Engineer: The target is a DUF1798 domain-containing protein: MKNEALIQSSEKLMQYNNEANVKKRELTEYDFYKDMKPFVDMVDEELKKWKELAYKWIKEEKPKYIHVQQIDQVYDNLQTNVLQCFVNKGKGKRFFETHQAISYTLQNIVEQCK

The starting nanobody, numbered sequentially: EVQLLESGGGEVQPGGSLRLSCAASGFTISSYLMSWYRQAPGKQREWVSTITRTGTTIYAESVKGRFTISRDNAKNTLYLQMSSLRAEDTAVYYCAKTDSVAALLFGDGEIYWGQGTLVTVKP

This is the structural model for those sequences.
Amino acid sequence: MKNEALIQSSEKLMQYNNEANVKKRELTEYDFYKDMKPFVDMVDEELKKWKELAYKWIKEEKPKYIHVQQIDQVYDNLQTNVLQCFVNKGKGKRFFETHQAISYTLQNIVEQCK
Amino acid sequence: EVQLLESGGGEVQPGGSLRLSCAASGFTISSYLMSWYRQAPGKQREWVSTITRTGTTIYAESVKGRFTISRDNAKNTLYLQMSSLRAEDTAVYYCAKTDSVAALLFGDGEIYWGQGTLVTVKP
């Protein structure tokens, strides 16, 4: 299918974004190496792959409503929220607004790839 | 050739303020996750604060509301404004450069450290 890799990667990032939101609100005791590190590694690896796929898609397909700036924003914002969900537990208006912005852009990318 | 040079440490009374600076060379600070860490005598180095590529600031709970991280991209310099200082803030403060959360939180991958600057909060 056209753009299948970008769609699949974007859907993985949507799942990670939601998982970070859940982790941010949990009051569980953490295990840095058993619980936190695997999640951080997965997100870092997928973000790098996704950004390259998204840049290539924009260059080749020139979508009307998605630009490089939005790709950079998703990359930076998800990185930021993954850090925050481990180091600043609890409620946060900015965290949740950032979570929503990430979701919105990823959903738009998936829709435009279909 | 990556260099991070901290300054601004010193002795201060409880409740006082200090501003730390970290002059960076060999790279552009706005392209990386820039952080402050500290190490108190006999303790492990602990994360204090990070400013992200887009300028978002994040703080450890122990310093939230008292410390402010910032940067001046034209001077390629990172800052930490410390206020309401307490005895437990006594530590060597380090500037750090990394490009990943894994390196920041777990030491996986490359972290570049400055030499540190000593902050002493007197009794």

Nothing here is measured in a lab; structures and outcomes alike are computed predictions.

Quick sanity check on the binder changes Ser100→His and Leu104→Trp: gain, loss, or wash?

Analyst: A large predicted loss. In the binder's CDR3 loop, Ser100 grazes target Asp44 and Gln79, and Leu104 rests on target Leu83. The variant has no reliable placement. The larger rings may crowd the interface, but neither can be blamed alone. The starting design remains our template.

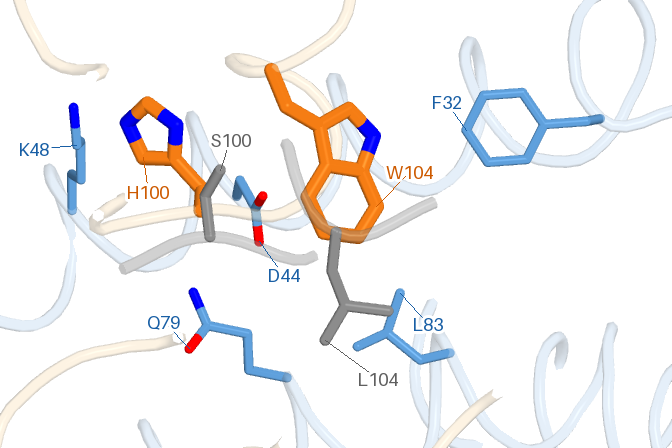
Ser100→His and Leu104→Trp, old side chains gray and new ones orange, with target Asp44, Gln79 and Leu83 in blue. Throughout, dashed lines are the polar contacts of just the one model drawn; the description keeps to bonds found in a majority of the models.

Engineer: Can you tell me whether Asp99→Trp with Ser100→Arg damages the interface?

Analyst: No, predicted binding holds about level. Trp99 keeps Asp99's backbone hydrogen bond to target Gln79 and adds packing against target Asp44 and Lys48. Arg100 forms a salt bridge with target Asp41, as does binder Arg53 with target Asp72. The extra contacts bring no clear benefit, so the template stays.

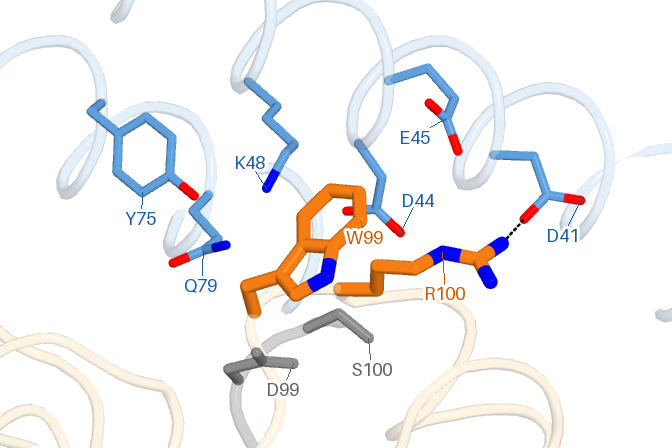
Asp99→Trp and Ser100→Arg with target Asp41, Asp44, Lys48 and Gln79.

Engineer: I'm worried Thr52→Ile, Asp99→Met and Phe106→Trp might wreck binding. Should I be?

Analyst: Yes, binding is predicted to worsen sharply. Binder Thr52 only brushes target Thr80, but Phe106 nestles against target Phe32, Met36, Lys37 and Val40. Tryptophan may be too big there, though with three changes and no dependable bound structure, that is a guess.

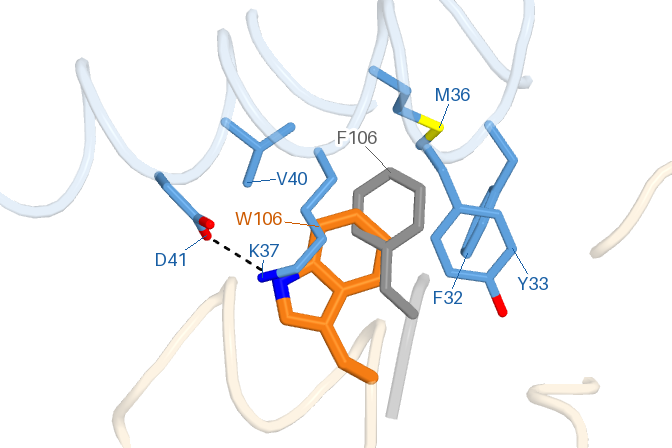
Phe106→Trp with target Phe32, Met36, Lys37 and Val40.

Engineer: Do Asp99→Ser, Ser100→Tyr and Leu105→Pro improve complementarity?

Analyst: No, modelled binding is far worse, and the binder's position becomes uncertain. Leu105 normally covers target Leu83. Proline offers less hydrophobic reach and restricts the backbone, so it may distort CDR3, although the other changes could contribute.

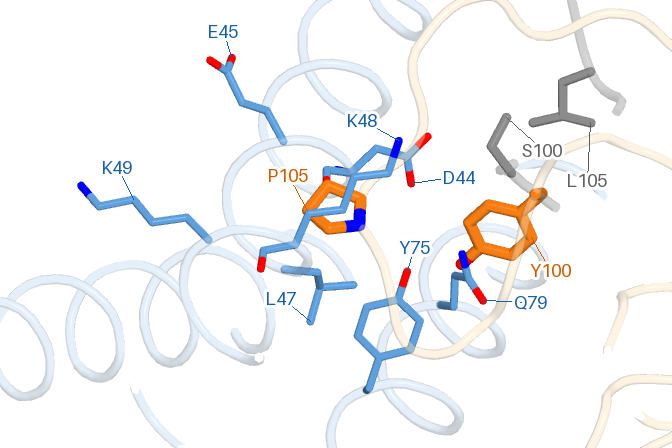
Ser100→Tyr and Leu105→Pro laid onto the template's pose, with target Asp44, Lys48 and Gln79.

Engineer: Does Tyr59→Ile improve binding?

Analyst: No, it's predicted to be roughly neutral. Tyr59, in CDR2, hydrogen-bonds to target Asn88 through its backbone, while isoleucine only skims that residue. The bond seems dispensable, and the template keeps tyrosine.

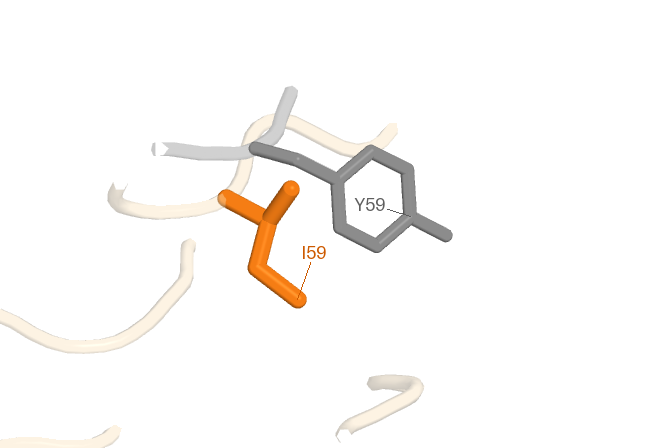
Tyr59→Ile, with no target residue close enough to draw.

Engineer: Would Ile58→Phe with Gly107→Met be a step backward?

Analyst: No, a predicted step forward, and this becomes the template. Ile58 in CDR2 lies against target Thr80, Leu83 and Gln84, and the larger phenylalanine also reaches target Val87 and Asn88. Binder position 107 makes no lasting contact either way, though neighbouring Asp108 gains packing against target Lys37. The ring's wider coverage is a plausible cause, but this round doesn't isolate it.

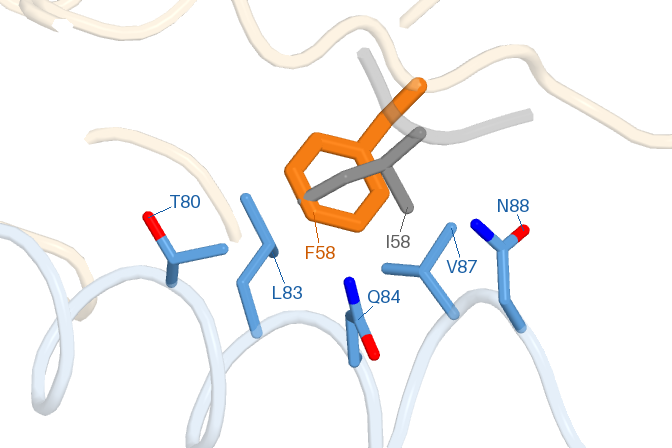
Ile58→Phe with target Thr80, Leu83, Gln84, Val87 and Asn88.

Engineer: Quick check on Gly109→Pro: gain, loss, or wash?

Analyst: A large computed loss, so it is dropped. Gly109 in CDR3 has no stable contact with the target, so contacts don't explain why the variant lacks a convincing fit. Proline may restrict a shape that this particular version of the loop needs.

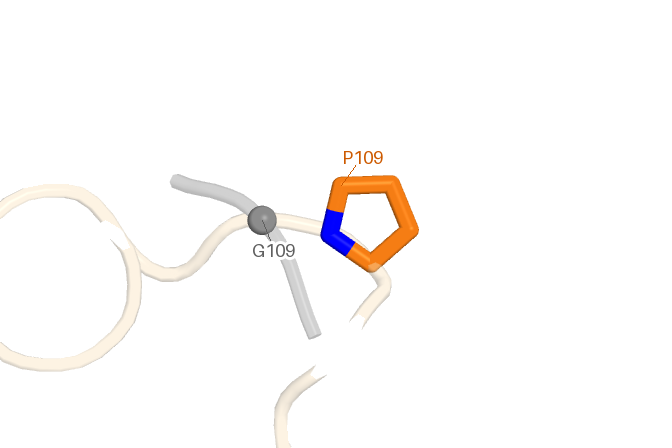
Gly109→Pro, with no target residue near enough to show.

Engineer: Could you tell me whether Asp108→Thr damages the interface?

Analyst: No, binding is expected to hold. Asp108 forms a salt bridge with target Lys37 but also sits near the negative target Asp41. Threonine hardly reaches the lysine, and losing both attraction and repulsion may even out. The template is unchanged.

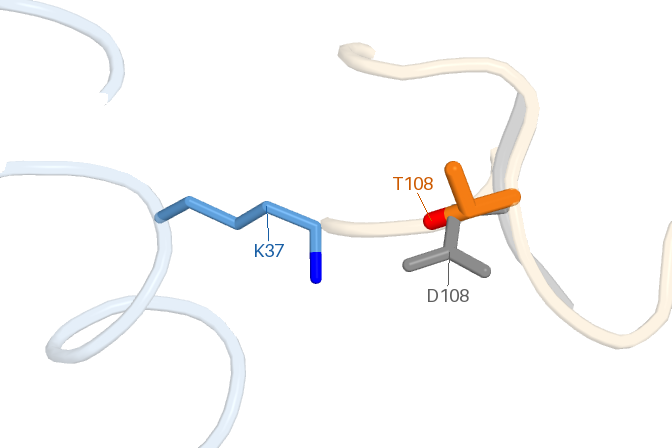
Asp108→Thr with target Lys37.

Engineer: Should I worry that Phe58→Ile, Leu104→Phe and Phe106→Ile might wreck binding?

Analyst: Yes, predicted binding falls steeply, with no trustworthy placement. The binder gives up one ring spanning target Thr80 to Asn88 and another against target Phe32, Lys37 and Val40, while adding bulk beside target Leu83. Any of these could matter.

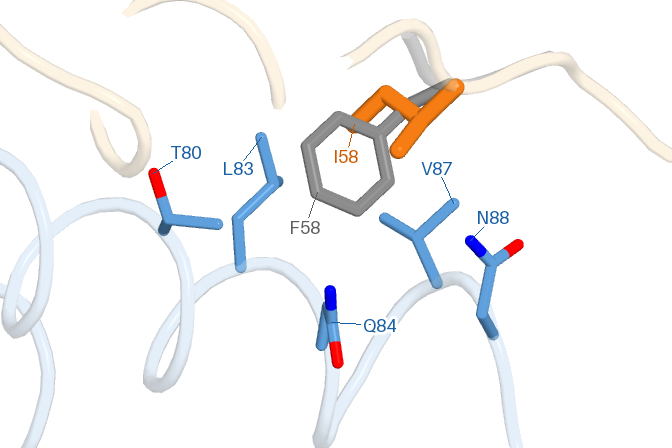
Phe58→Ile laid onto the template's pose, with target Leu83, Gln84 and Val87.

Engineer: Do Thr54→Asn, Phe58→Leu and Asp108→Thr improve complementarity?

Analyst: Yes, modelled binding improves, and all three enter the template. Thr54 leaned on target Asp76, whereas Asn54 hydrogen-bonds to target Asn77 and Thr80. Leu58 covers less than the ring but retains target Leu83, Gln84 and Val87. Binder Thr52 also gains a hydrogen bond to target Thr80, and binder Leu33 settles against target Gln79. Since Asp108→Thr alone was neutral, the CDR2 pair probably matters more, perhaps through this polar network.

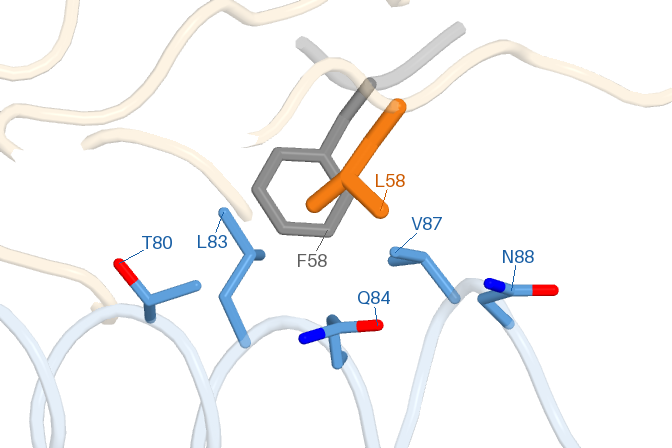
Phe58→Leu with target Thr80, Leu83, Gln84 and Val87.

Engineer: Does Leu33→Asn improve binding?

Analyst: No, it makes predicted binding much worse. Leu33 in CDR1 presses against target Gln79, and with asparagine no clear binding arrangement emerges. A polar amide is probably a poor replacement for that nonpolar packing.

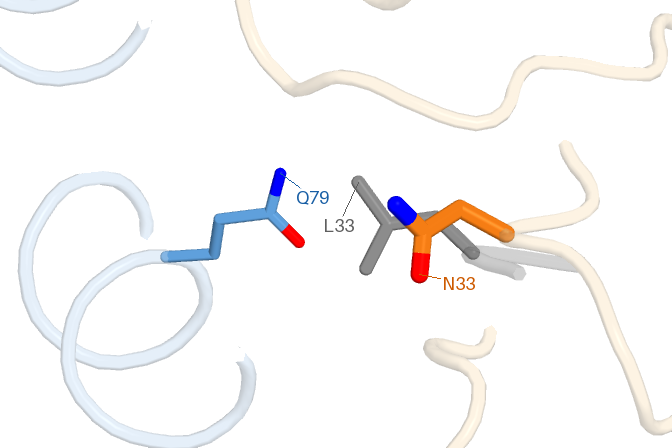
Leu33→Asn with target Gln79.

Engineer: Would Thr50→Trp be a step backward?

Analyst: Yes, a big one in the prediction. Thr50 in CDR2 just brushes target Leu83, and the variant can't be placed reliably. Light contact need not mean spare room, and tryptophan may crowd the target or the binder's own loops.

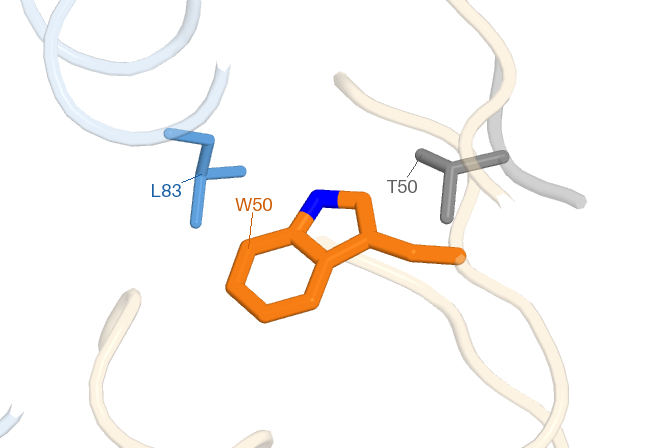
Thr50→Trp with target Leu83.

Engineer: Sanity check on Ser100→Thr: gain, loss, or wash?

Analyst: A predicted gain, carried into the template. Going into this round, Ser100 hydrogen-bonds to target Asp44; threonine packs against it instead. Its extra methyl group may fill a little space or steady the loop.

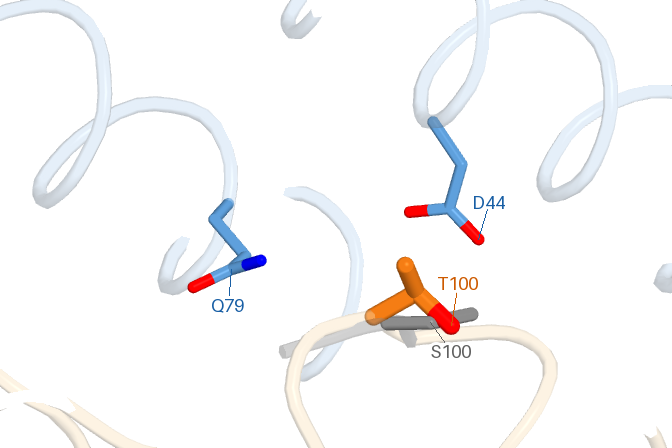
Ser100→Thr with target Asp44 and Gln79.

Engineer: Can you tell me whether Asn54→Thr, Leu58→Ile and Thr100→Ser damage the interface?

Analyst: Yes, binding is expected to suffer badly, so the template stands. Thr54 bonds to target Asp76 in place of Asn77 and Thr80, Ile58 misses target Val87, and Ser100 only grazes target Asp44. Binder Thr52 loses its hydrogen bond and binder Leu33 its packing, which suggests these contacts depend on their neighbours.

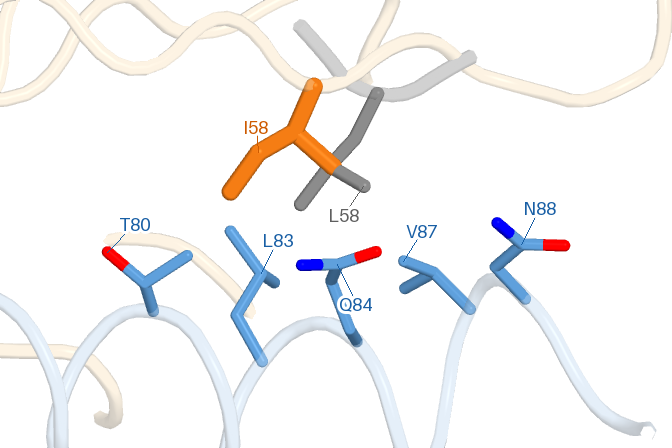
Leu58→Ile with target Leu83, Gln84 and Val87.

Engineer: I'm worried about Asn54→His, Val101→Arg and Phe106→Leu. Should I be?

Analyst: Yes, computed binding is far worse, with no credible complex. Val101 sits against target Val40, Gln79 and Leu83, a largely hydrophobic spot that probably suits a long, charged arginine poorly. Replacing the binder's Asn54 amide and Phe106 ring could also hurt.

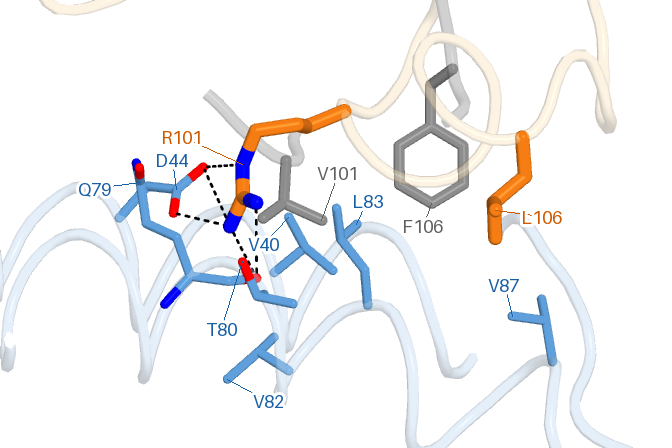
Val101→Arg and Phe106→Leu with target Val40, Asp44, Gln79 and Leu83.

Engineer: Do Leu104→Val, Phe106→Tyr and Gly109→Pro improve complementarity?

Analyst: Yes, predicted binding improves, making this the template. Tyr106 keeps the ring against target Phe32, Lys37 and Val40 and adds a hydrogen bond to target Asp41, presumably through its hydroxyl. It leaves target Met36, which binder Leu105 now covers along with target Phe86. Val104 still meets target Leu83. Pro109 has no lasting contact and was harmful alone on an earlier template, so its effect seems to depend on the surrounding sequence. No single change can take the credit.

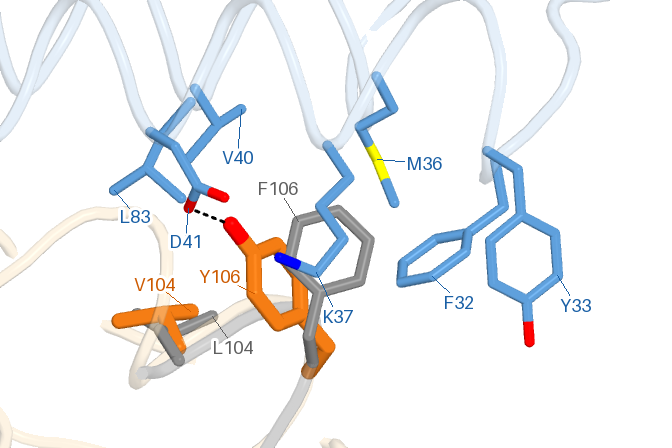
Phe106→Tyr and Leu104→Val with target Phe32, Lys37, Val40, Asp41 and Leu83.

Engineer: Do Thr52→Val, Arg53→His and Val101→Met improve binding?

Analyst: No, they make modelled binding much worse. Val52 lacks the hydroxyl for bonding to target Thr80, and binder Asn54 loses its hold there too. His53 hydrogen-bonds to target Asp76 but gives up arginine's salt bridge to it and the bond to target Gln79. Met101 trades target Val40 for packing against target Val43 and Asp44. The weakened polar network is a likely cause, though methionine may share the blame.

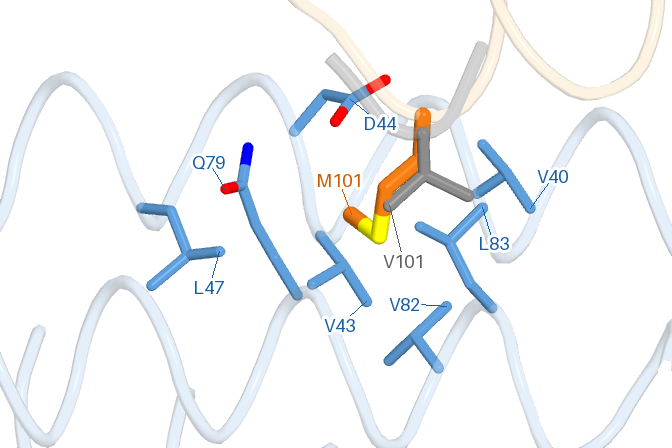
Val101→Met with target Val40, Val43, Asp44, Gln79 and Leu83.

Engineer: Which design comes out best overall?

Analyst: The template from the round that introduces Tyr106. It is predicted to bind far better than the start, with a confidently modelled interface. It carries Thr54→Asn, Ile58→Leu, Ser100→Thr, Leu104→Val, Phe106→Tyr, Gly107→Met, Asp108→Thr and Gly109→Pro.

Its sequence: EVQLLESGGGEVQPGGSLRLSCAASGFTISSYLMSWYRQAPGKQREWVSTITRNGTTLYAESVKGRFTISRDNAKNTLYLQMSSLRAEDTAVYYCAKTDTVAAVLYMTPEIYWGQGTLVTVKP

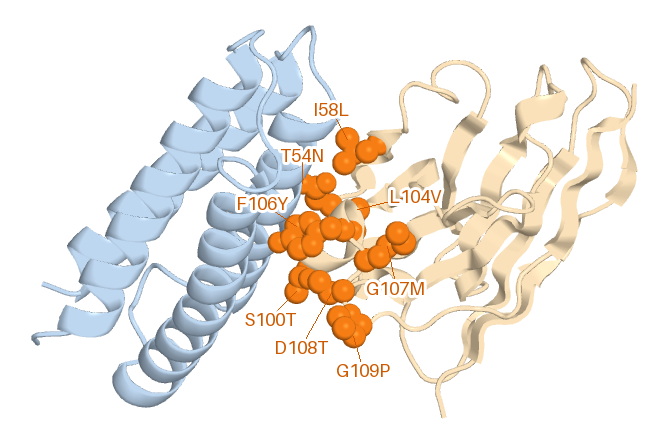
The final complex, target pale blue and binder pale orange, with side chains that differ from the start as orange spheres.

Engineer: So what does this target want from a binder?

Analyst: The predictions favor medium-sized hydrophobic side chains around the target's helical Leu83, supplied by binder Leu33, Leu58, Val101, Val104 and Leu105, with framework Trp47 against target Val87. Beside them, they favor polar partners in CDR2: Thr52 and Asn54 for target Thr80, and Arg53 for target Asp76 and Gln79. In CDR3, they favor a compact threonine at 100, backbone hydrogen bonds to target Asp44 and Gln79, and a single aromatic ring at 106, where tyrosine also reaches target Asp41.

They argue against asparagine at binder position 33 and tryptophan at 50, and make proline at 109 a risk outside the final sequence. Arginine at 101, proline at 105, tryptophan or aliphatic residues at 106, and replacing Thr52 or Arg53 also look best avoided, though each appears only alongside other changes.